# Mutating a minibinder against a bacterial LLM class oxidoreductase

The target is a bacterial LLM class flavin-dependent oxidoreductase.

Target sequence: MSRLGSVPLSVLDLAIVGSGSTDAEAVNRSVALAQHVERLGYRRFWTAEHHNIASVASSVPDLLALRVADATSTIRVGAGGVMLPNHSPLQVAERYLTLEAFHPGRIDLGLGRAPGTDLRTAHAVRRSDALDFGSQIDELTGFLDGTLPSGHRYEGVRALPQGPSRPTLWILGSSMASASLAAARGERYVFAAHLAPQSVGVAVRHYRERFRPSPDLKRPYAIASAAVIAAEDDAQADRLAGSSALGFVHTMTGRLHRVPSPEEVDAYRWTEQERAVGQSYLQGQIIGGPKTVETGLTDLIEATGADELMITATVHSAADHRRSFEIVAEVVADAKASRR

Starting minibinder: NRSRRRAEALEDEFETMSKKFEKKKKAVKDDDDDDDDNDDLLKEAMKFADKILKAIRSNDDDNGEDLLLLLFKLRYPIGEFKRAIRRRRRRRRR

In silico complex, binder last:
């Protein structure tokens, strides 16, 4: 309760594709959302990397980040995250140095190791797990800094453009291993706790307790992510959340569908197993009106000691999606006013 | 530890499930499948997805990312199986 008004808010957007919309409309919806949440005072807007998921148009967060950064003025922009094993570390460095050159001081580079897709699609993107994640980060960092250690197999290879500033690096994960890695490296950490709020507390506290200062970061800094579906009251939020539950069920059953509308959810004949999966999926989310949102976010901050909250939401309509982020911002603003 | 044993058991169950899907996919390709058996396999896979989700939520240690990966891996055998059924239906309508 006491800290909610003092913690910055950020957005993780998936460029969701709702039924009745095109893929192009979904990526443009992301850009419009970024402009809207900038006006609401959100600190950063990140897009995720997924592949071959019909309800998610965010497959190239680097390009989306450029478009969003161009369409905004002050909000930080980046990836939450680049799935580094899917990419060449040199090319990732080149893309993010280019973003930084255009938008100095505004670019975040979040790094994850998940494939973001099925195995056949991971093969199609030429994913490689030959190097461990830490070694891939070392290589990327060397390219970003313009220095690789003597004897490195790519010594003398330079990422361009180089400049006086560089993107802010973040390690994303949902495990003790990712927390340990970020702590040992003295890096900024993001826990992707969309499914399990109680598990996030252990990992974030471990990161904070084991943190070793680095030249770039002297104290730990952790973002806790949360899936939040906010509406005017709990009943309305529950109805909107049906789209998230059924969308997840469709994704898991290989059904190539966009995020269903609330009306499509009302008409859907759930099997017992589908209902169980949908409910299990929603139990990891904060779903409700302003009071439920306030309680859920306060509990998350207290469980984690997080320095910042990152909000994601799967909501069918653009208007309801924007309203959910508005309600979250209002809840935090009210908490801040009460601290005065 | 309990979480590691649970994760290993779920990985073993995934391998068993994948083998079941490969067998049934072959039967579908050979027009040697049964709709009730196909439905039962899909129900079993959904029960397994729920089991993984519950394990993720109760996870006390390092297995969350691995369990999430396992959940998304399950998508592949289900999708391939459903594609095979669609191709069989087109063959039968000719």
């Amino acid at each position: 309760m006491s800290r909610l008004g003092s913690v910055p808010l950020s957005v993780l957007d998936l460029a969701i594709v709702g039924s009745g919309s095109t893929d192009a409309e979904a990526v443009n919806r992301s850009v419009a959302l970024a402009q809207h949440v900038e006006r609401l005072g959100y600190r950063r807007f990140w897009t995720a990397e997924h592949h071959n998921i019909a309800s998610v148009a965010s497959s190239v967060p680097d390009l989306l980040a450029l478009r969003v950064a161009d369409a905004t003025s002050t909000i930080r922009v980046g990836a939450g995250g680049v799935m580094l094993p899917n990419h060449s570390p040199l090319q990732v460095a080149e893309r993010y140095l280019t973003l930084e050159a255009f938008h100095p001081g505004r670019i975040d580079l979040g790094l994850g190791r998940a494939p973001g897709t099925d195995l056949r699609t991971a093969h199609a993107v030429r994913r490689s797990d030959a190097l461990d994640f830490g070694s891939q980060i070392d290589e990327l960092t060397g390219f970003l800094d313009g220095t690789l250690p003597s004897g490195h197999r790519y010594e003398g290879v330079r990422a361009l453009p180089q400049g006086p500033s560089r993107p802010t690096l973040w390690i994303l994960g949902s495990s003790m291993a990712s927390a340990s890695l970020a702590a040992a490296r003295g890096e900024r950490y993001v826990f992707a706790a969309h499914l399990a709020p109680q598990s996030v507390g252990v990992a974030v506290r471990h990161y904070r307790e084991r943190f070793r200062p680095s030249p770039d970061l002297k104290r730990p800094y952790a973002i806790a992510s949360a899936a939040v579906i906010a509406a005017e009251d709990d009943a309305q939020a529950d109805r909107l959340a049906g789209s998230s539950a059924l969308g997840f069920v469709h994704t898991m059953t290989g059904r190539l569908h966009r995020v269903p509308s609330p009306e499509e959810v009302d008409a859907y004949r759930w099997t017992e197993q589908e209902r169980a999966v949908g409910q299990s999926y929603l139990q990891g989310q904060i779903i409700g009106g302003p009071k439920t949102v306030e309680t859920g976010l306060t509990d998350l901050i207290e469980a984690t000691g997080a320095d910042e909250l990152m909000i994601t939401a799967t909501v069918h309509s653009a208007a309801d999606h924007r309203r959910s982020f508005e309600i979250v911002a209002e809840v935090v603003a009210d908490a801040k006013a009460s601290r005065r | 530890n309990r979480s590691r044993r649970r994760a290993e058991a779920l990985e073993d169950e995934f391998e068993t499930m994948s083998k079941k899907f490969e067998k049934k996919k072959k039967a579908v390709k050979d027009d040697d499948d049964d709709d009730d058996d196909n439905d039962d396999l899909l129900k079993e896979a959904m029960k397994f997805a729920d089991k993984i989700l519950k394990a993720i939520r109760s996870n006390d240690d390092d297995n969350g990312e691995d369990l999430l990966l396992l959940l998304f891996k399950l998508r592949y055998p289900i999708g391939e199986f459903k594609r095979a059924i669609r191709r069989r239906r087109r063959r039968r309508r000719r």

All structures and binding effects here are computed, not measured, so they may be mistaken.

## Trial 1: R57M + Y76F + G79Y

The predicted effect of R57M + Y76F + G79Y was positive. On the binder's second helix, R57 had hydrogen bonded to target Q283. Methionine gave up that bond but lay against P197, Q283 and G284, where a flexible, uncharged chain may fit better.

On the third helix, F76 kept the tyrosine's contact with target D118, and Y79, like the glycine before it, only grazed G254. Binder F72 gained contact with target G116 and T117, while binder D62 lost its bonds to the backbone of M176 and A177. No single mutation could be credited, and all three entered the template, the best design so far.

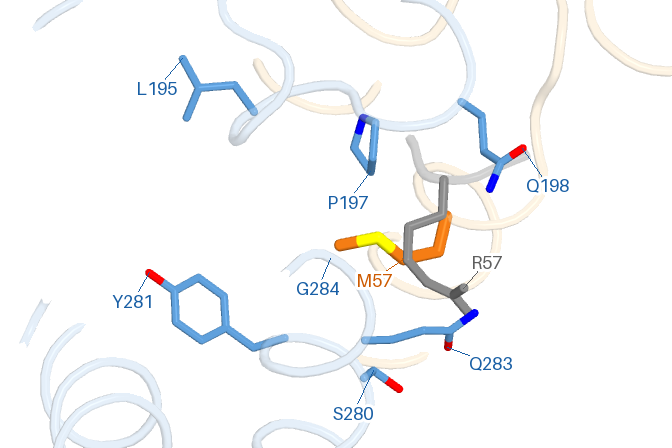
R57M near target P197, Q283 and G284, with the old side chain in gray, the new one in orange and target residues in blue. Each close-up shows one of several predicted models, with close polar atoms joined by dashes; a bond that most other predictions lack is treated as absent in the text.

## Trial 2: M46Q

M46Q brought a large predicted loss. Binder M46, on the second helix, had rested against target T253, E274 and V277, and with glutamine the complex could not be modelled reliably. Glutamine is similar in length but ends in a polar amide, so the site probably needs nonpolar contact. The template kept M46.

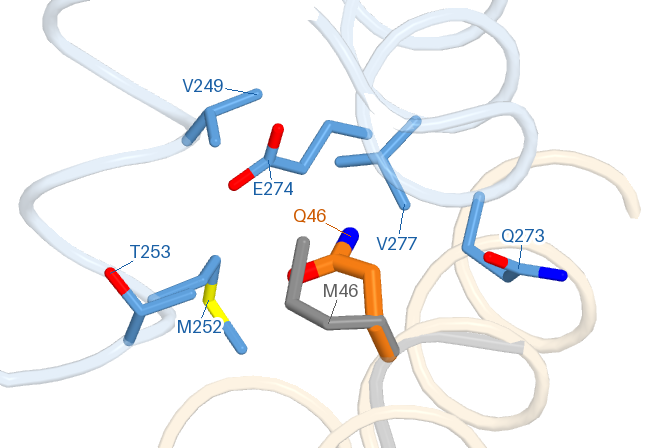
M46Q laid onto the template's pose, near target T253, E274 and V277.

## Trial 3: M46A

For M46A, the predicted effect was strongly negative. Again, no dependable binding arrangement emerged. Alanine is nonpolar, but its methyl group presumably could not fill the space methionine had occupied beside target T253, E274 and V277. The template was unchanged.

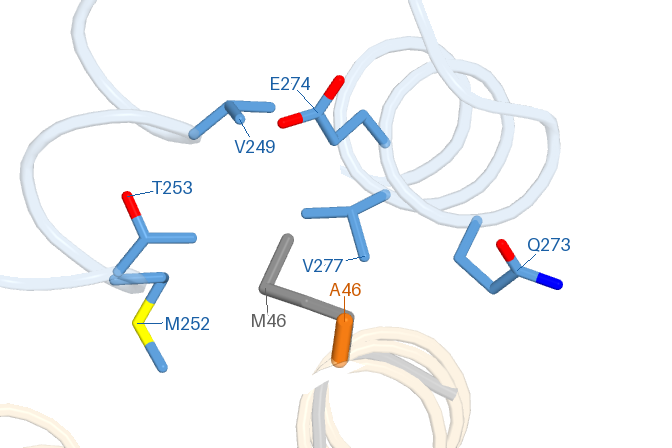
M46A placed in the template's pose, beside target T253, E274 and V277.

## Trial 4: M46W

M46W gave a predicted loss. Tryptophan kept the methionine's partners and also reached target V249, M252 and Q273. However, binder F72 came away from target G116 and T117, and binder E80 lost its salt bridge to R120. The bulky ring may have shifted the binder enough to loosen the third helix. Methionine stayed.

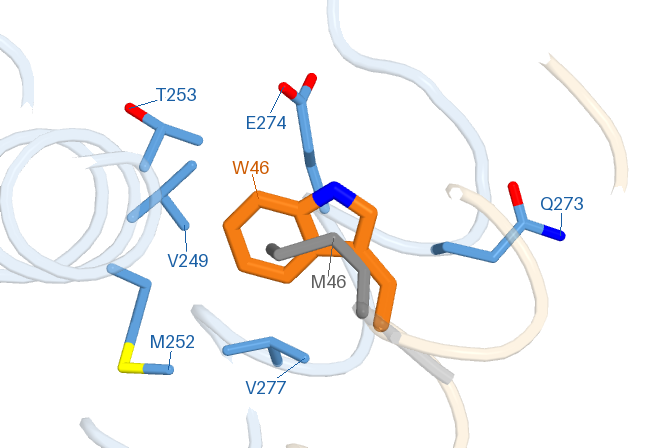
M46W among target V249, M252, T253, Q273, E274 and V277.

## Trial 5: L42E + M46L

L42E + M46L produced a predicted gain. Binder L42, on the second helix, had made no consistent target contact, whereas glutamate lay against T253 and formed a salt bridge with the positively charged R255. One turn along, leucine supplied a medium-sized nonpolar chain at 46, touching target T253, Q273 and V277, though no longer E274.

Binder A49 and I78 picked up target M252 as binder L71 let go of it. The salt bridge and the leucine's fit are both plausible reasons, but they were not tested separately. Both mutations joined the template.

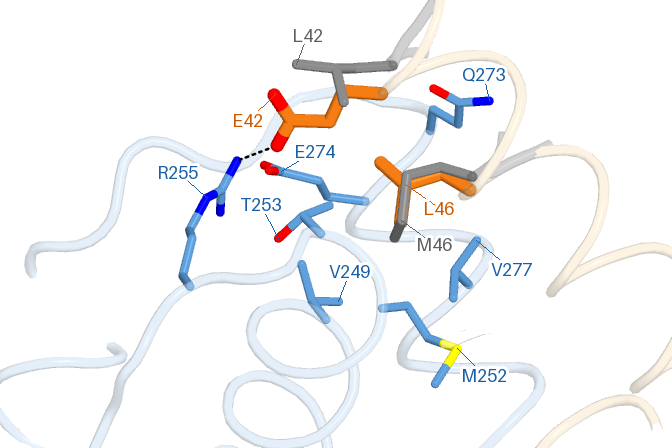
L42E + M46L with target T253, R255, Q273 and V277.

## Trial 6: G64Q + E80W + R83D

The combination G64Q + E80W + R83D had a negative predicted effect. All three sit on the binder's third helix. G64 had only brushed target S199, and glutamine touched A196. E80 had formed a salt bridge with target R120, despite the like charge of nearby D118, while tryptophan merely leaned on R120. Aspartate at 83 removed a positive charge close to R120, but also lost that position's contact with it.

Giving up the salt bridge may have outweighed the relief from repulsion, although the cause was not isolated. None of the three was kept.

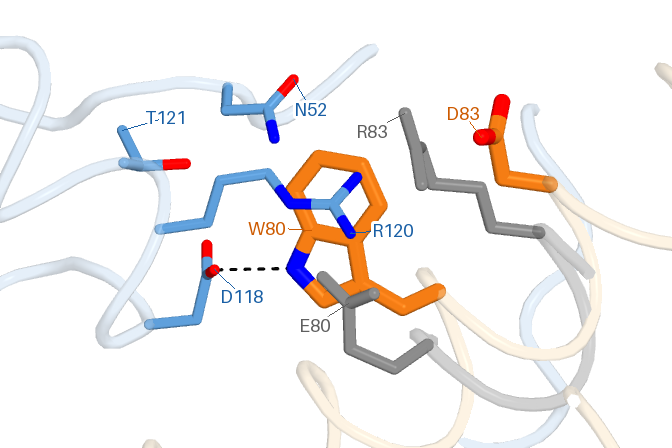
E80W and R83D near target D118 and R120.

## Trial 7: K47D

With K47D came a predicted gain. Lysine and aspartate at this second-helix position both made only glancing contact with target Q273, so the contacts did not explain why reversing the charge helped. D47 was carried into the template.

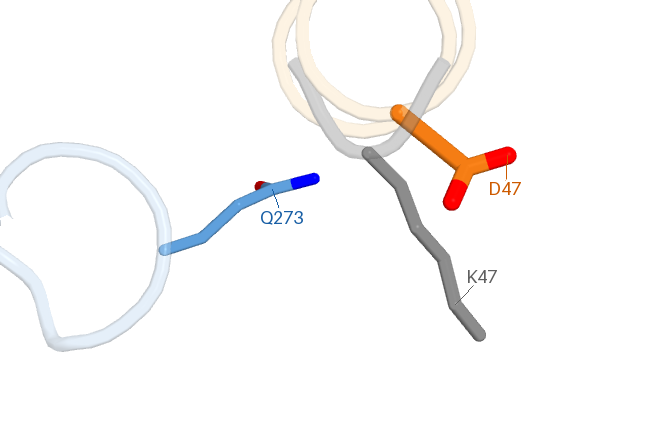
K47D beside target Q273.

## Trial 8: L53V + L68F + I78V

L53V + L68F + I78V resulted in a predicted loss. On the binder's second helix, L53 had touched target F248, S280 and Y281, and the shorter valine missed Y281. On the third helix, phenylalanine at 68 kept the leucine's contact with target L195 but not with A196, while valine at 78 met T253 as isoleucine had.

Every replacement was hydrophobic, which suggests that reach and shape mattered too. The loss could not be assigned to one position, and the template stood.

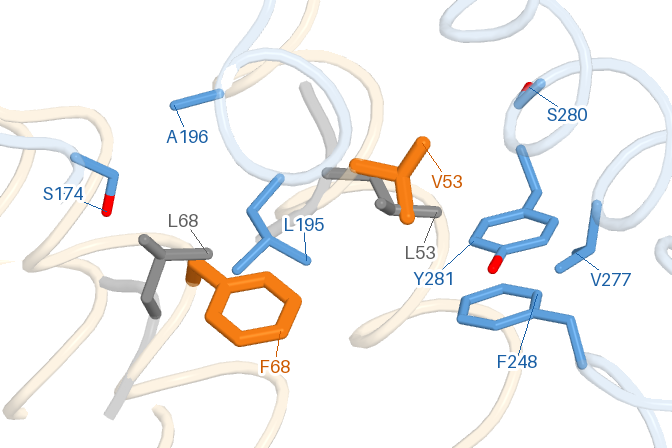
L53V and L68F near target L195, A196, F248, S280 and Y281.

## Trial 9: E65F + I78A

The predicted effect of E65F + I78A was sharply negative. Binder E65, early in the third helix, had hydrogen bonded to target S175, and binder I78 had rested on T253. The variant could not be placed on the target with confidence. Phenylalanine cannot replace that hydrogen bond and alanine lacks isoleucine's bulk, so either could have been responsible. Both were dropped.

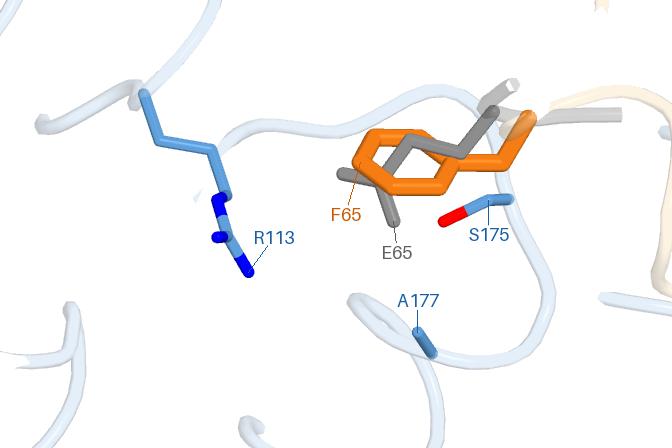
E65F overlaid on the template's pose, near target R113, S175 and A177.

## Trial 10: D50V

D50V led to a predicted loss. On the second helix, aspartate had touched target V277, and valine added A276. But binder K43 lost a backbone hydrogen bond with target Q273, binder A49 left M252, and binder E42 came close to the like-charged E274. The branched side chain may have nudged the helix into a poorer position. The template retained D50.

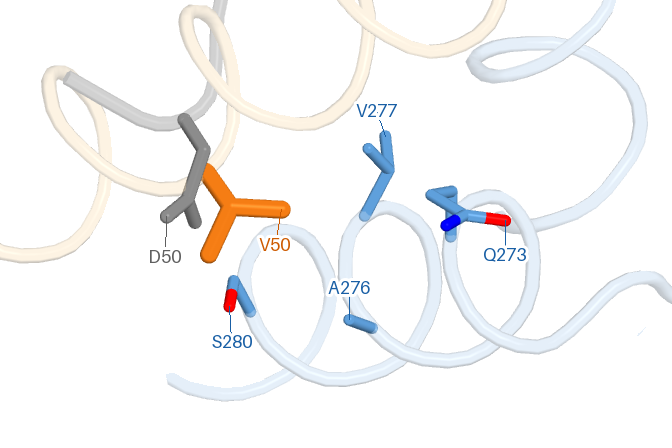
D50V next to target A276, V277 and S280.

## Trial 11: L46F + L68Q

A large predicted loss followed from L46F + L68Q. Phenylalanine at 46 added target V249, M252 and E274 to the leucine's partners, but binder E42 lost contact with T253 and binder A49 with M252. Glutamine at 68 hydrogen bonded to target S174 and stayed on L195, while losing A196.

Crowding at 46 would fit the earlier tryptophan result, though placing an amide against the nonpolar L195 may also have hurt. Both leucines remained in the template.

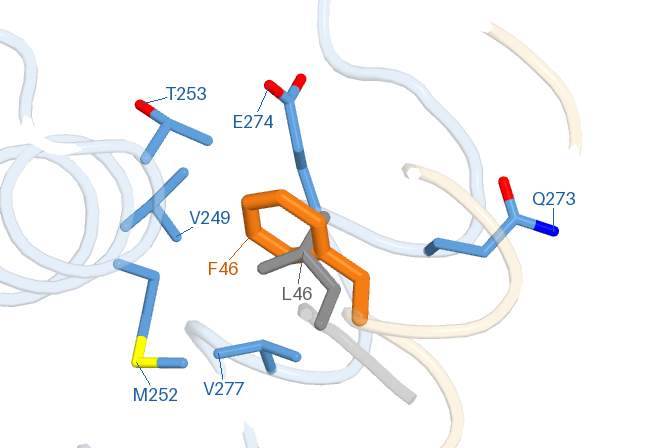
L46F among target V249, M252, T253, Q273, E274 and V277.

## Trial 12: I56Q

For I56Q, the prediction was a large loss. Binder I56, late in the second helix, had only skimmed target L195 and Q198. Glutamine formed a hydrogen bond to the L195 backbone, and binder I78 gained contact with target G254. These contacts did not account for the drop. Isoleucine may have supported the binder's own fold, or a partly buried amide may have cost more than its bond returned. I56 was kept.

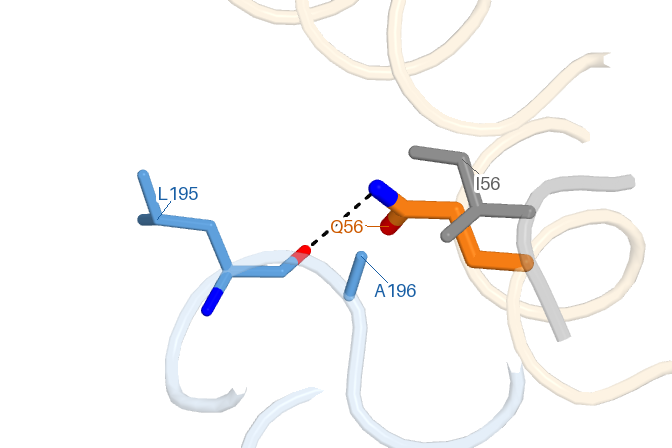
I56Q beside target L195 and A196.

## Trial 13: A49V

A49V had a positive predicted effect. Alanine at this second-helix position had touched only target M252, whereas valine reached F248, M252 and V277. Its extra methyl groups probably filled spare room in that hydrophobic patch. Binder L46 also gained contact with target E274.

As with D50V, binder K43 lost its backbone bond with target Q273 and binder E42 approached E274, so those shifts alone need not mean a loss. V49 became part of the template.

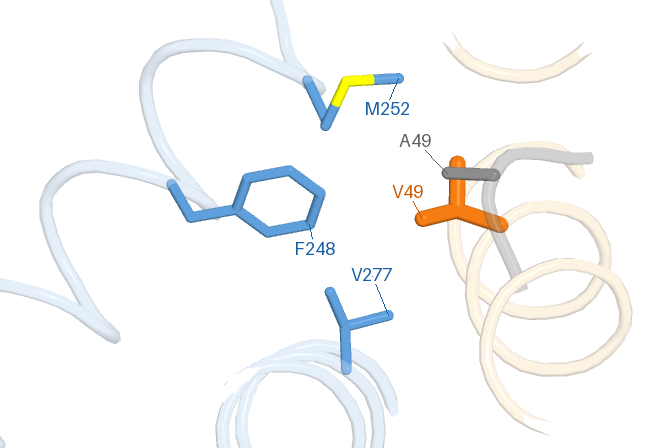
A49V against target F248, M252 and V277.

## Trial 14: D60T

The outcome for D60T was a predicted loss. Binder D60, in the loop between the second and third helices, had scarcely met target Q198, and threonine was similarly marginal at Q198 and V202. Farther away, binder F72 lost target P115 and G116, and binder R75 lost T251, although binder F76 and Y79 gained R120 and L256, respectively. A change in the loop may have repositioned the third helix. The mutation was discarded.

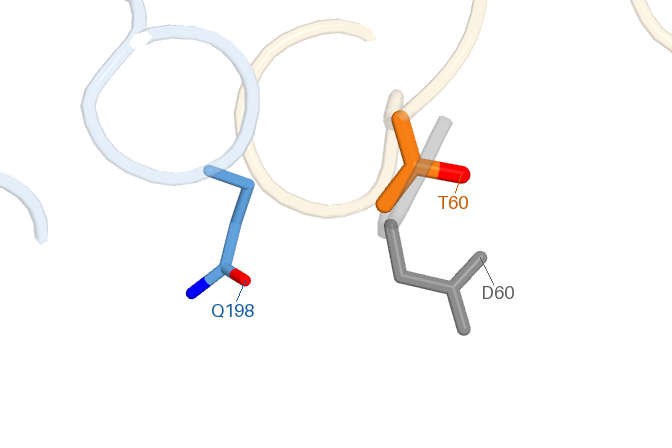
D60T near target Q198.

## Trial 15: D61W + L74K + R86H

D61W + L74K + R86H had a strongly negative predicted effect. In the loop, binder D61 had made a backbone hydrogen bond with target S199. On the third helix, L74 had lain against target M252, and R86 had bonded to the G254 backbone while touching L256.

The variant yielded no trustworthy model of the complex. A bulky ring in the loop, a charge beside M252 and a shorter reach at 86 were all possible causes. The template did not change.

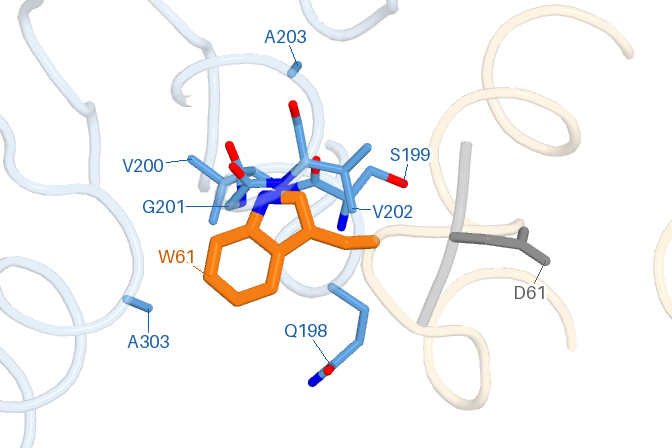
D61W superimposed on the template's pose, near target Q198, S199 and V202.

## Trial 16: D50N + R75M + E80P

D50N + R75M + E80P gave a large predicted loss. Asparagine at 50 preserved the aspartate's contact with target A276 and its hydrogen bond to S280, and added V277. Methionine at 75 kept the arginine's contact with target M252 but lost T251. Proline at 80 removed the salt bridge to target R120 and made no lasting contact.

Proline also lacks the backbone NH that a helix needs, making it a likely contributor, though it was not tested alone. None was carried forward.

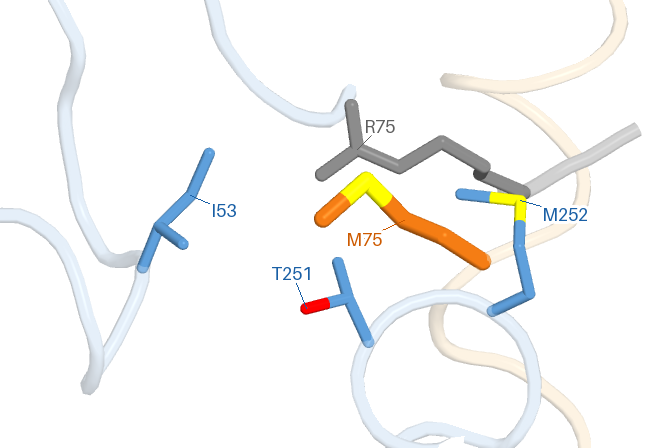
R75M near target I53, T251 and M252.

## The resulting design and what the target wants

The best design overall came from trial 13 and carried L42E + M46L + K47D + A49V + R57M + Y76F + G79Y. Its interface was modelled with confidence, and it showed a large predicted gain over the start.

Final minibinder: NRSRRRAEALEDEFETMSKKFEKKKKAVKDDDDDDDDNDDLEKEALDFVDKILKAIMSNDDDNGEDLLLLLFKLRFPIYEFKRAIRRRRRRRRR

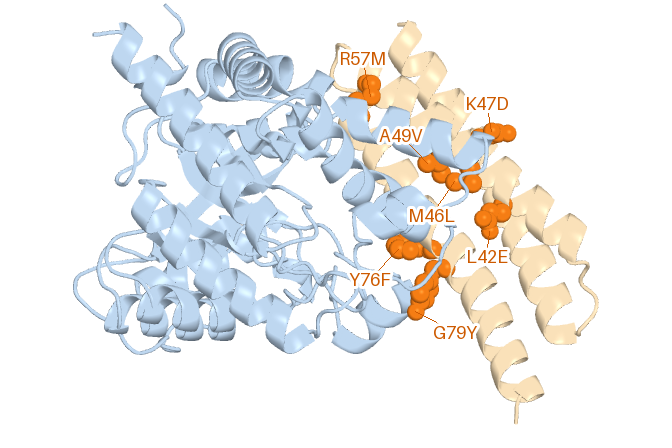
The whole final complex, with the target in pale blue, the binder in pale orange and side chains that differ from the start as orange spheres.

The predictions favor well-fitted nonpolar side chains against target F248, M252, T253 and V277. Binder position 46 did best with leucine or methionine, and 49 preferred valine to alanine. Binder L53, L74 and I78 completed that surface, while binder L68 covered target L195, M57 covered P197 and F72 covered P115 and G116.

Around these, the favored design placed polar groups beside matching partners: binder E42 with target R255, D50 with S280, E65 with S175, E80 with R120 and R86 with the G254 backbone. Most of these were changed only in combination, so their individual value is uncertain. The predictions also favor D47, I56 and D60, despite their minimal target contact.

They argue against a tiny, polar or bulky aromatic residue at 46, valine at 50, glutamine at 56, threonine at 60 and probably proline within the third helix.